Reshaping an antibody's grip on an SKP1-like protein

The starting design is an antibody Fv whose heavy chain (HC) loops rest on a largely hydrophobic, helical face of an SKP1-like protein from flowering plants, while its light chain (LC) lies along the target's C-terminal end. All structures and outcomes here are computed, not measured.

Target: MAKTITLRSSDGEVFEVEEAVAMESQTIKHMIEDDCADNGIPLPNVTSKILAKVVEYCKKHVDAAARSSSSDDAPSVTEDDLKTWDADFVKVDQATLFDLILAANYLNIKGLLDLTCQTVADMIKGKTPEEIRKTFNIKNDFTPEEEEEVRRENQWAFE

Starting design: VH: QVQLVQSGAEVKKPGASVKVSCKASGYGVILGAIHWVRQAPGQGLEWMGETFMIADIPTYNEKFKGKATMTRDTSTSTAYMELSSLRSEDTAVYYCTIERPLINALDYWGQGTLVTVSS VL: DIVMTQTPLSLSVTPGQPASISCRSSQSLLDSDGNTYLEWYLQKPGQSPKLLIYKASNRFSGVPDRFSGSGSGTGFTLKISRVEAEDVGVYYCFQNLGLTSTFGGGTKLEIK

Modelled complex:
């Protein structure tokens, strides 16, 4: 049985993830390599809703990689299937897309970051500068805790 | 914590170009818009333009169209502002600052980059 | 472009006394989302500007409660209920509505 890594979302949900899947995140990989994963890894900037989607992406891509060298001579079919899966994976509302971008960046998951950033680029194609600015100014669903953290980070110093 | 770190001071001759960098770090900077603000010696603040960190979509103050070029490298969270055909009146401190969702105001500022244009 | 006009140009205040700075825009800063995109910044001597007030009346985190913003439409006021020595600097209003953004000309605050 493959070793598992315990991840804890910002809202307290626990995820047991195979080590290979967890290592798709360079941030988590470094923590595993530094022996900092024994008591679980807290992810204070990733909700359980978003972490579930991040894990789903990472599982799909790990499974695809595991089939690579032992596959028959139809690797283009496997790549097309993964591209089709990725395209469907990002058919989400804008708020979820932005949360995935934040999570992919925080966790340093290059494939997911590239996919979601390209999805944003496609979304804004053909829009006017005014429409694009409104797209990026739409309110996020910050929790009260996240809002308080933003406030603390922006302390005005009179020192 | 969000931090914006700008490249160092520059001394240029008239007609040259300069490119100022602004590296953003911290939570949520990838969804931010980087604004550029000029302050000539003894003068007030002047808004030059903006572009988004995630997408190359600049909006310029009309005064700086053709003079300033604002770009970014999403992978390094770094914004750039290039000034062409420098003149002595381009001597100023150039700030980068960031606008992020929720507040939608310029909540963090870089330290400023002095650009001096002299013969 | 939206023109932002600040008054006064400078202000000299005895410590502990109130101060008031006005800003007027050439057109309404109310957006269709119900927010008014008017901001106030303080630039202390030798420092980068810092955000005080956003969306006309919201005090930014860590800003002392002696600072308050008010106004709507085209007329706006920044008030300091009791001026302290650390409040010295240049105050700017800023509009962030529409295609371009604009700073006011600035108001220098000094201690008598």
């Amino acid at each position: 049985m493959a070793k598992t890594i315990t991840l804890r979302s910002s809202d307290g949900e626990v995820f047991e993830v195979e080590e290979a899947v967890a290592m798709e995140s360079q941030t988590i990989k470094h923590m595993i390599e530094d022996d900092c994963a024994d008591n679980g890894i807290p992810l204070p900037n990733v909700t359980s809703k978003i972490l579930a989607k991040v894990v789903e992406y990472c599982k799909k891509h790990v499974d695809a990689a595991a089939r690579s060298s032992s596959s028959d001579d139809a690797p283009s079919v496997t790549e097309d299937d993964l591209k089709t899966w990725d395209a469907d994976f990002v058919k989400v509302d804008q708020a979820t897309l932005f949360d995935l971008i934040l999570a992919a960046n925080y966790l340093n998951i290059k494939g997911l970051l590239d996919l979601t950033c390209q999805t944003v680029a496609d979304m804004i194609k053909g829009k006017t500068p005014e429409e694009i600015r409104k797209t990026f100014n739409i309110k996020n669903d910050f929790t009260p805790e996240e809002e308080e953290e933003v406030r603390r980070e922006n302390q005005w110093a009179f020192e | 914590q969000v931090q914006l770190v700008q490249s160092g001071a520059e001394v240029k001759k008239p007609g040259a170009s300069v490119k100022v960098s602004c590296k953003a770090s911290g939570y949520g900077v990838i969804l931010g818009a980087i604004h550029w603000v000029r302050q000539a010696p003894g003068q007030g603040l002047e808004w030059m333009g903006e572009t988004f960190m995630i997408a190359d979509i600049p909006t310029y103050n009309e005064k700086f169209k053709g003079k300033a070029t604002m770009t970014r490298d999403t992978s390094t969270s770094t914004a750039y502002m290039e000034l062409s055909s420098l003149r002595s009146e381009d001597t100023a401190v150039y700030y980068c600052t960031i606008e992020r969702p929720l507040i939608n105001a310029l909540d963090y500022w870089g330290q400023g980059t002095l650009v001096t244009v002299s013969s | 472009d939206i023109v932002m006009t600040q008054t006064p140009l400078s202000l000299s205040v005895t410590p502990g006394q109130p101060a008031s700075i006005s800003c007027r825009s050439s057109q309404s800063l109310l957006d269709s989302d119900g927010n008014t995109y008017l901001e106030w910044y303080l630039q202390k001597p030798g420092q980068s500007p810092k955000l005080l007030i956003y969306k006309a009346s919201n005090r930014f985190s860590g800003v002392p409660d002696r600072f308050s913003g008010s106004g709507s439409g085209t007329g706006f006021t920044l008030k300091i209920s009791r001026v302290e020595a650390e409040d010295v600097g240049v105050y700017y209003c800023f509009q962030n509505l529409g295609l371009t953004s604009t700073f006011g000309g600035g108001t220098k605050l000094e201690i008598k």

Numbering is sequential along each chain. Binder residues carry HC or LC, and unlabelled residues are the target's.

In CDR-H1, HC Ile30 and HC Leu31 cover a patch including Phe98, Ile101 and Leu102. In CDR-H2, HC Phe52, HC Ile54 and HC Ile57 meet the surface running from Cys117 to Phe136. HC Glu50 forms a salt bridge with Arg133, and LC Asp31 with Lys134. Each design builds on the best design so far and is compared with it.

The HC I30F+P101L variant is predicted to bind the target worse. HC Phe30 reaches Cys117 but gives up Ile101, while HC Leu101, in CDR-H3, settles against Phe136. The ring may be too bulky here, though losing proline's rigidity could also matter. The starting design stays.

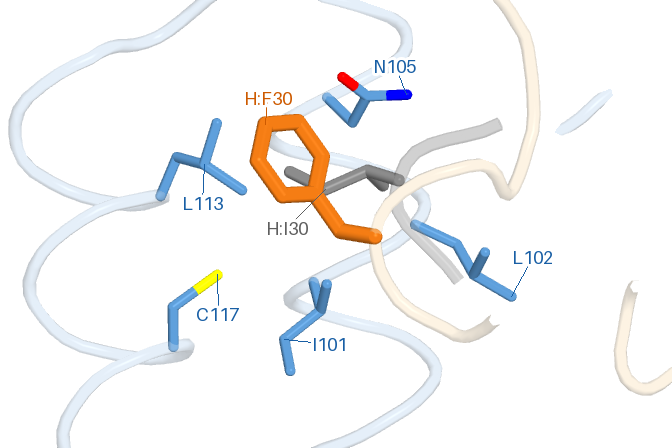
HC I30F beside Ile101, Asn105, Leu113 and Cys117, with the old side chain gray, the new one orange and target residues blue. These views use one predicted model apiece and draw its polar contacts as dashes; a bond that most other predictions lack is treated as absent in the text.

With HC A33V+L102I, interaction with the target is predicted to be favoured. HC Val33 grazes Arg133, which the alanine did not steadily reach, and HC Ile102 lies against Asn137 where the leucine met Phe142. The binder also shifts, and the contacts offer no clear explanation for the gain. Both mutations carry forward.

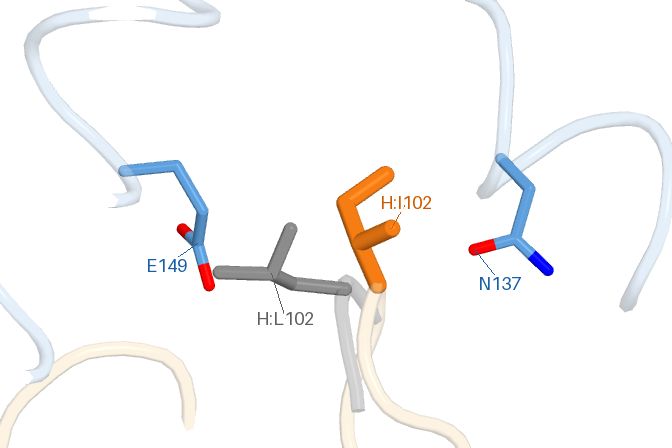
HC L102I near Asn137 and Glu149, with the old binder laid onto the new pose.

Given HC E50I+T59S, the binder is expected to engage the target less readily. HC Ile50 only brushes Pro129, and the salt bridge to Arg133 is gone. HC Ser59 skims Pro129 just as the threonine did, so the missing charge partner is the likelier cause. Neither mutation is kept.

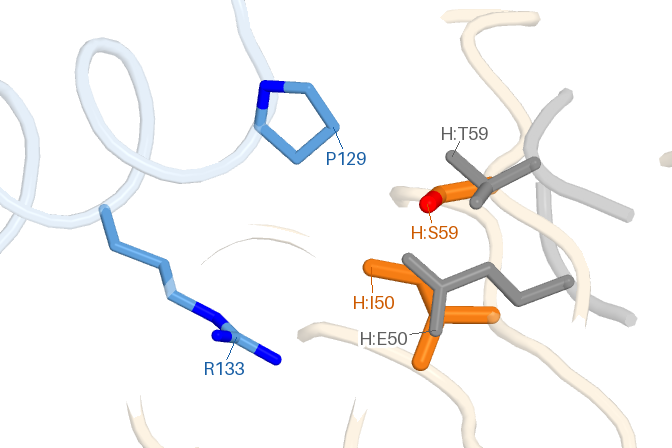
HC E50I+T59S with Pro129 and Arg133.

Were the binder to take on HC F52L+I57L, the predicted result would be a loss of binding. HC Phe52 spans Pro129, Ile132, Arg133 and Phe136, whereas leucine retains only Phe136. HC Leu57 trades Pro129 for Ile132. A broad ring seems to cover this surface better, and the pair is dropped.

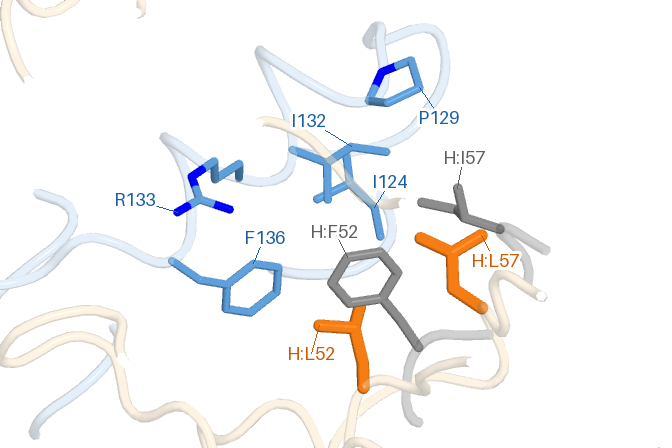
HC F52L+I57L among Pro129, Ile132, Arg133 and Phe136.

The modelled interface after HC L31V+I54G is far less stable. With no reliable placement for the binder, there are no new contacts to read. HC Leu31 had covered Phe98, Ile101, Leu102 and Phe136, and HC Ile54 had covered Cys117, Val120 and Phe136. Trimming both probably removes too much buried hydrophobic surface, and the design is discarded.

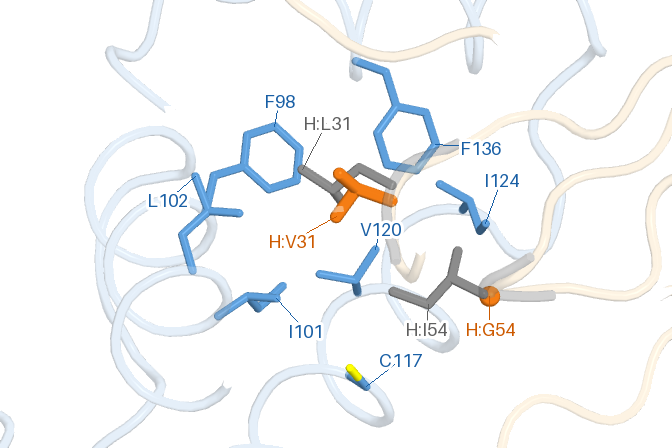
HC L31V+I54G with Phe98, Leu102, Cys117, Val120 and Phe136.

The HC H35G+I54V+I102V variant is predicted to bind worse. HC Gly35 loses the histidine's light touch on Arg133, HC Val54 keeps Cys117 and Phe136 but misses Val120, and HC Val102 moves from Asn137 to Phe142. Every side chain shrinks and the binder repositions, so blame is hard to assign. None is retained.

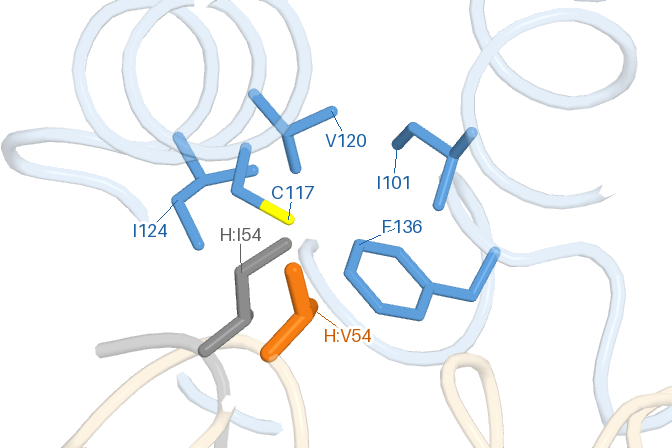
HC I54V facing Cys117, Val120 and Phe136.

Under HC G28H+I102P, the computed interaction is strongly disfavoured. HC His28 presses on Leu102, which glycine scarcely reached, but neighbouring HC Tyr27 loses Asn45 and Leu102. HC Pro102 leaves Asn137 for Phe142. Proline restricts the backbone and lacks an amide hydrogen, which may unsettle CDR-H3, though the histidine could share responsibility. Both are set aside.

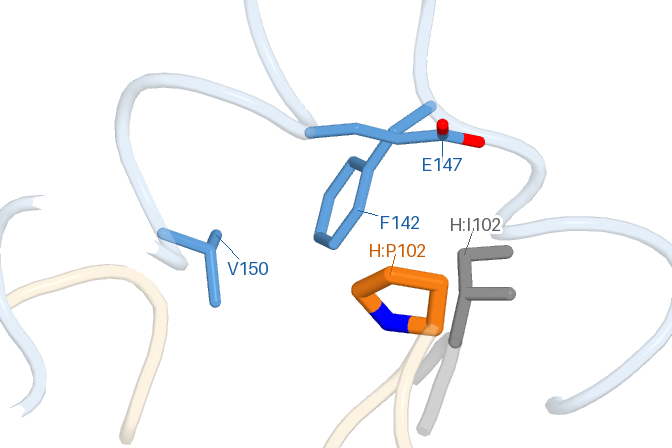
HC I102P near Phe142, Glu147 and Val150, with the old binder laid onto the new pose.

Carrying HC R100M+LC D33K, the binder is predicted to bind less readily. Neither arginine nor methionine at HC 100 makes steady contact. LC Asp33, in CDR-L1, sat at the fringe of Lys134, while the lysine lies against Asp141. Reversing a charge near Lys134 may be unhelpful, and the shifted binder also loses some hydrophobic packing. The design goes no further.

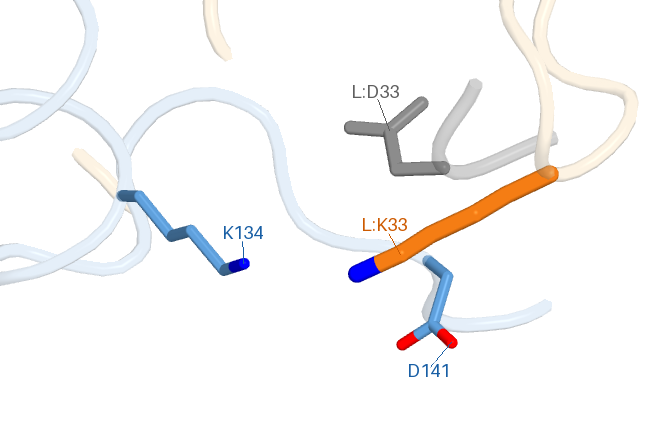
LC D33K with Lys134 and Asp141.

Taking on HC G28N+LC L99E would give a predicted improvement in binding. HC Asn28 rests on Leu102, firming up glycine's marginal contact. LC Glu99, in CDR-L3, loses the leucine's faint touch on Pro129 and finds no steady partner. As the binder shifts, HC Ile102 gains a backbone hydrogen bond to Asn137 and HC Glu99 meets Arg133, so the benefit may be partly indirect. This becomes the best design so far.

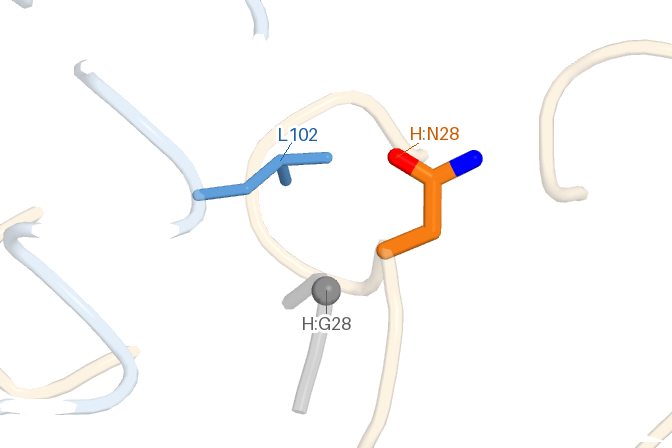
HC G28N beside Leu102.

After HC L31F+T59Q, the modelled interface is about as stable as before. HC Phe31 adds Ile101 and Leu102 to the leucine's Phe98 and Phe136, and HC Gln59 sits more fully on Pro129. The extra contact brings no evident benefit, and the pair is not adopted.

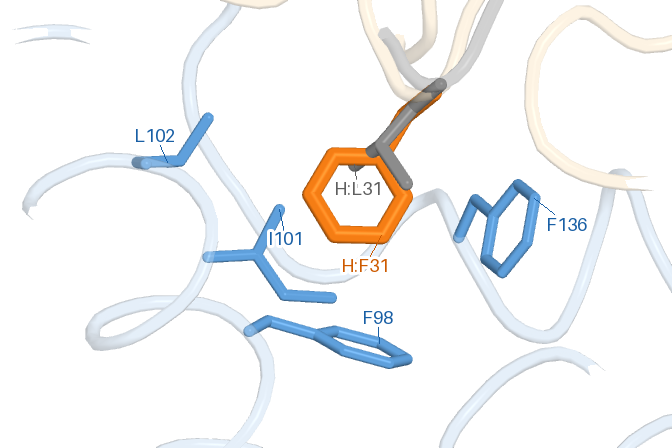
HC L31F among Phe98, Ile101, Leu102 and Phe136.

The HC L31F+I54V+LC G98S variant is expected to bind about equally well. HC Phe31 again spreads across its patch, HC Val54 keeps the isoleucine's partners, and LC Ser98, like the glycine, makes no steady contact. Both HC positions appear to tolerate these hydrophobic swaps. The best design so far is unchanged.

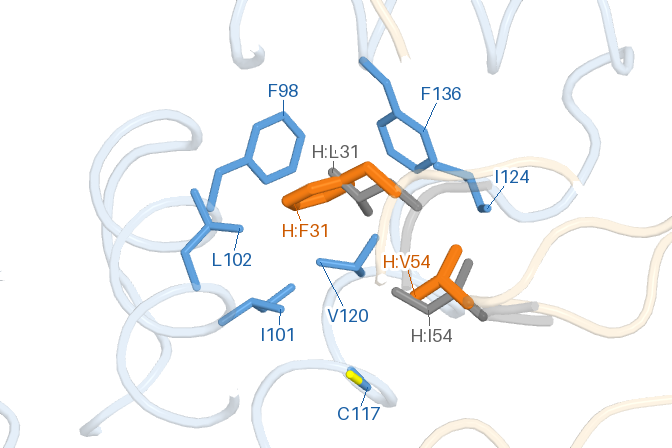
HC L31F+I54V with Phe98, Leu102, Cys117, Val120 and Phe136.

With HC I54V+T59Q, the predicted interaction is essentially unaffected. HC Val54 still reaches Cys117, Val120 and Phe136, and HC Gln59 leans on Pro129. HC Asn28 now hydrogen-bonds to Asn105 and the backbone of Leu102, perhaps merely replacing bonds to water. Nothing carries forward.

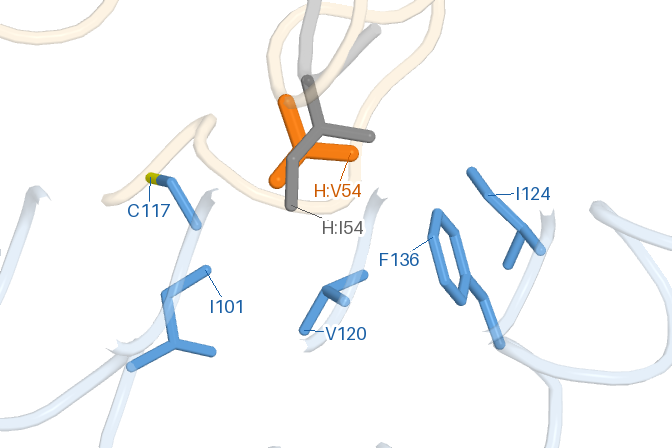
HC I54V against Cys117, Val120 and Phe136.

Bearing HC I30V+G32S+I54V, the binder is expected to bind more readily. HC Val30 holds Ile101 and adds Leu102, HC Val54 preserves its contacts, and HC Ser32, like the glycine, stays off the target. The HC Asn28 hydrogen bonds reappear, but they and HC Val54 also featured in the previous, neutral design. That points tentatively to the CDR-H1 mutations, with valine fitting more snugly or serine steadying the loop. All three are kept.

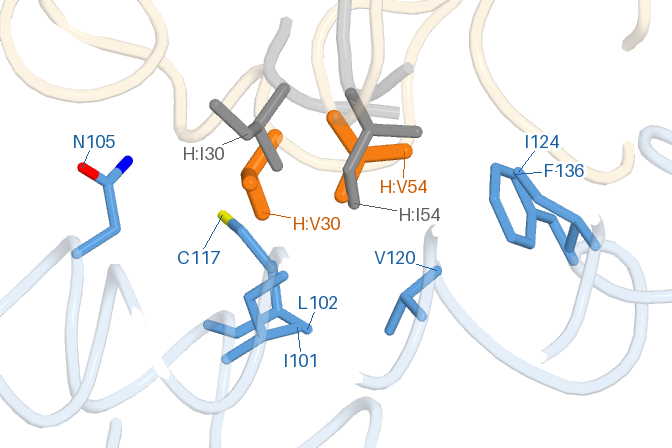
HC I30V+I54V near Ile101, Leu102, Cys117, Val120 and Phe136.

Were the binder to adopt HC N28L+LC D31S, the computed result would be weaker binding. HC Leu28 still touches Leu102 but cannot make the asparagine's side-chain hydrogen bonds. LC Ser31 escapes a like-charge encounter with Glu130 yet forfeits the Lys134 salt bridge, and HC Glu50 loses its bridge to Arg133. These polar losses plausibly add up, and neither mutation stays.

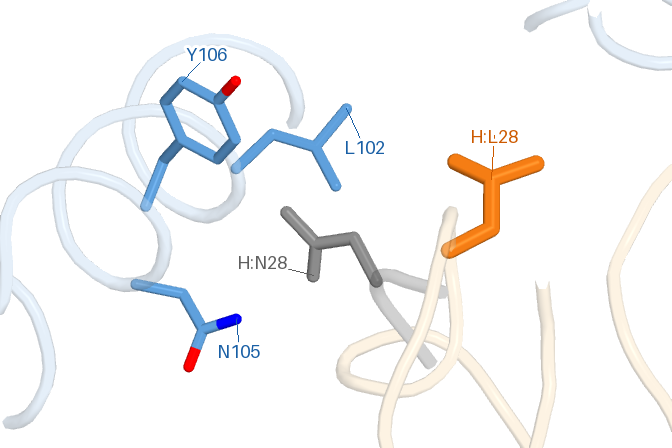
HC N28L beside Leu102, Asn105 and Tyr106.

The predicted interface after HC F52L+R100T+LC N96D is less stable. HC Leu52 loses Pro129, while HC Thr100 gives up the arginine's packing on Phe142 and its salt bridge to Glu147, both acquired along the way. LC Asp96 gains a salt bridge to Arg133, which the asparagine only grazed, but HC Glu99 loses its own, so this looks like an exchange of partners. The design is dropped.

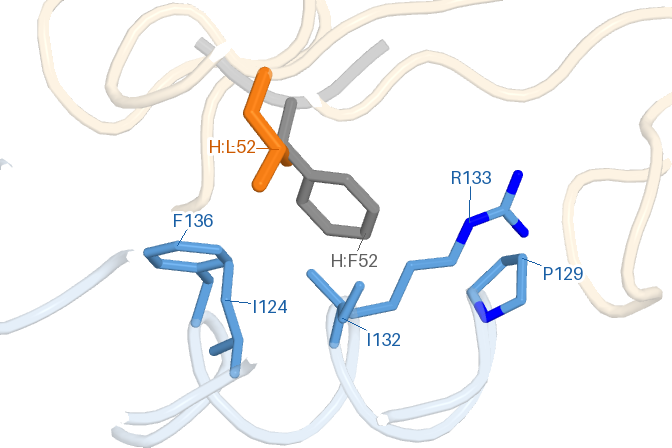
HC F52L with Pro129, Ile132 and Phe136.

The HC L31Y+LC S61R variant is predicted to bind worse. HC Tyr31 keeps the leucine's partners, adds Ile101 and hydrogen-bonds to the backbone of Phe98, but HC Val30 loses Leu102. LC Arg61, in CDR-L2, loses the serine's backbone hydrogen bond to Asn154 and only skims the target. Since phenylalanine was tolerated at HC 31, the hydroxyl or the arginine, near Arg151, is more suspect than the ring. Neither mutation is kept.

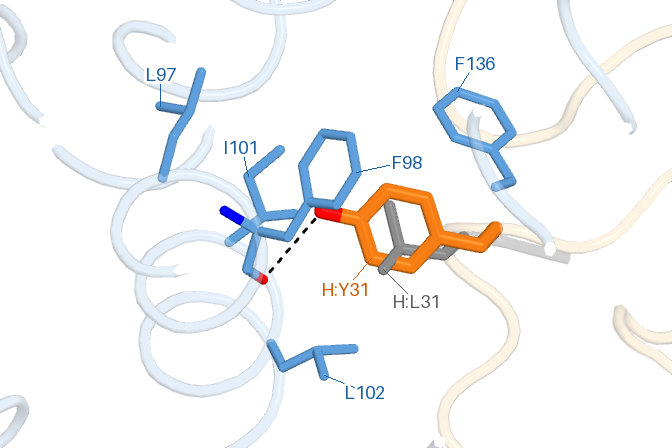
HC L31Y among Phe98, Ile101, Leu102 and Phe136.

The best design overall combines HC G28N+I30V+G32S+A33V+I54V+L102I with LC L99E. It has a confidently modelled interface and is predicted to bind far better than the start.

Final design: VH: QVQLVQSGAEVKKPGASVKVSCKASGYNVVLSVIHWVRQAPGQGLEWMGETFMVADIPTYNEKFKGKATMTRDTSTSTAYMELSSLRSEDTAVYYCTIERPIINALDYWGQGTLVTVSS VL: DIVMTQTPLSLSVTPGQPASISCRSSQSLLDSDGNTYLEWYLQKPGQSPKLLIYKASNRFSGVPDRFSGSGSGTGFTLKISRVEAEDVGVYYCFQNLGETSTFGGGTKLEIK

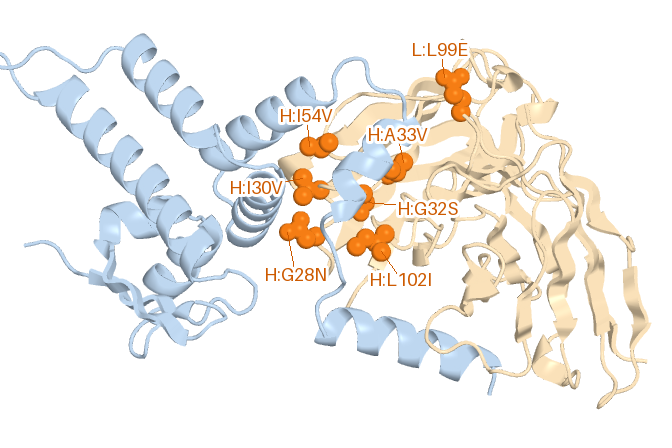
The whole final complex, with the target pale blue, the binder pale orange and side chains that differ from the start as orange spheres.

For this target, the predictions favour hydrophobic cover from Phe98 to Phe136: compact valine at HC 30, leucine or phenylalanine at HC 31, an aromatic ring at HC 52, and valine or isoleucine at HC 54. At the edges, they favour asparagine at HC 28 beside Asn105 and isoleucine at HC 102 beside Asn137. They also favour matched charges, with HC Glu50 and HC Glu99 facing Arg133, LC Asp31 and LC Asp33 facing Lys134, and HC Arg100 facing Glu147. The light chain completes the grip, with LC Phe60 and LC Ser61 at Asn154 and framework residues around Phe158.

The predictions argue against shrinking HC 31 and HC 54 together, removing those charges, or placing phenylalanine at HC 30, leucine at HC 52 or proline at HC 102. Every mutation came in company, so these preferences remain inferences.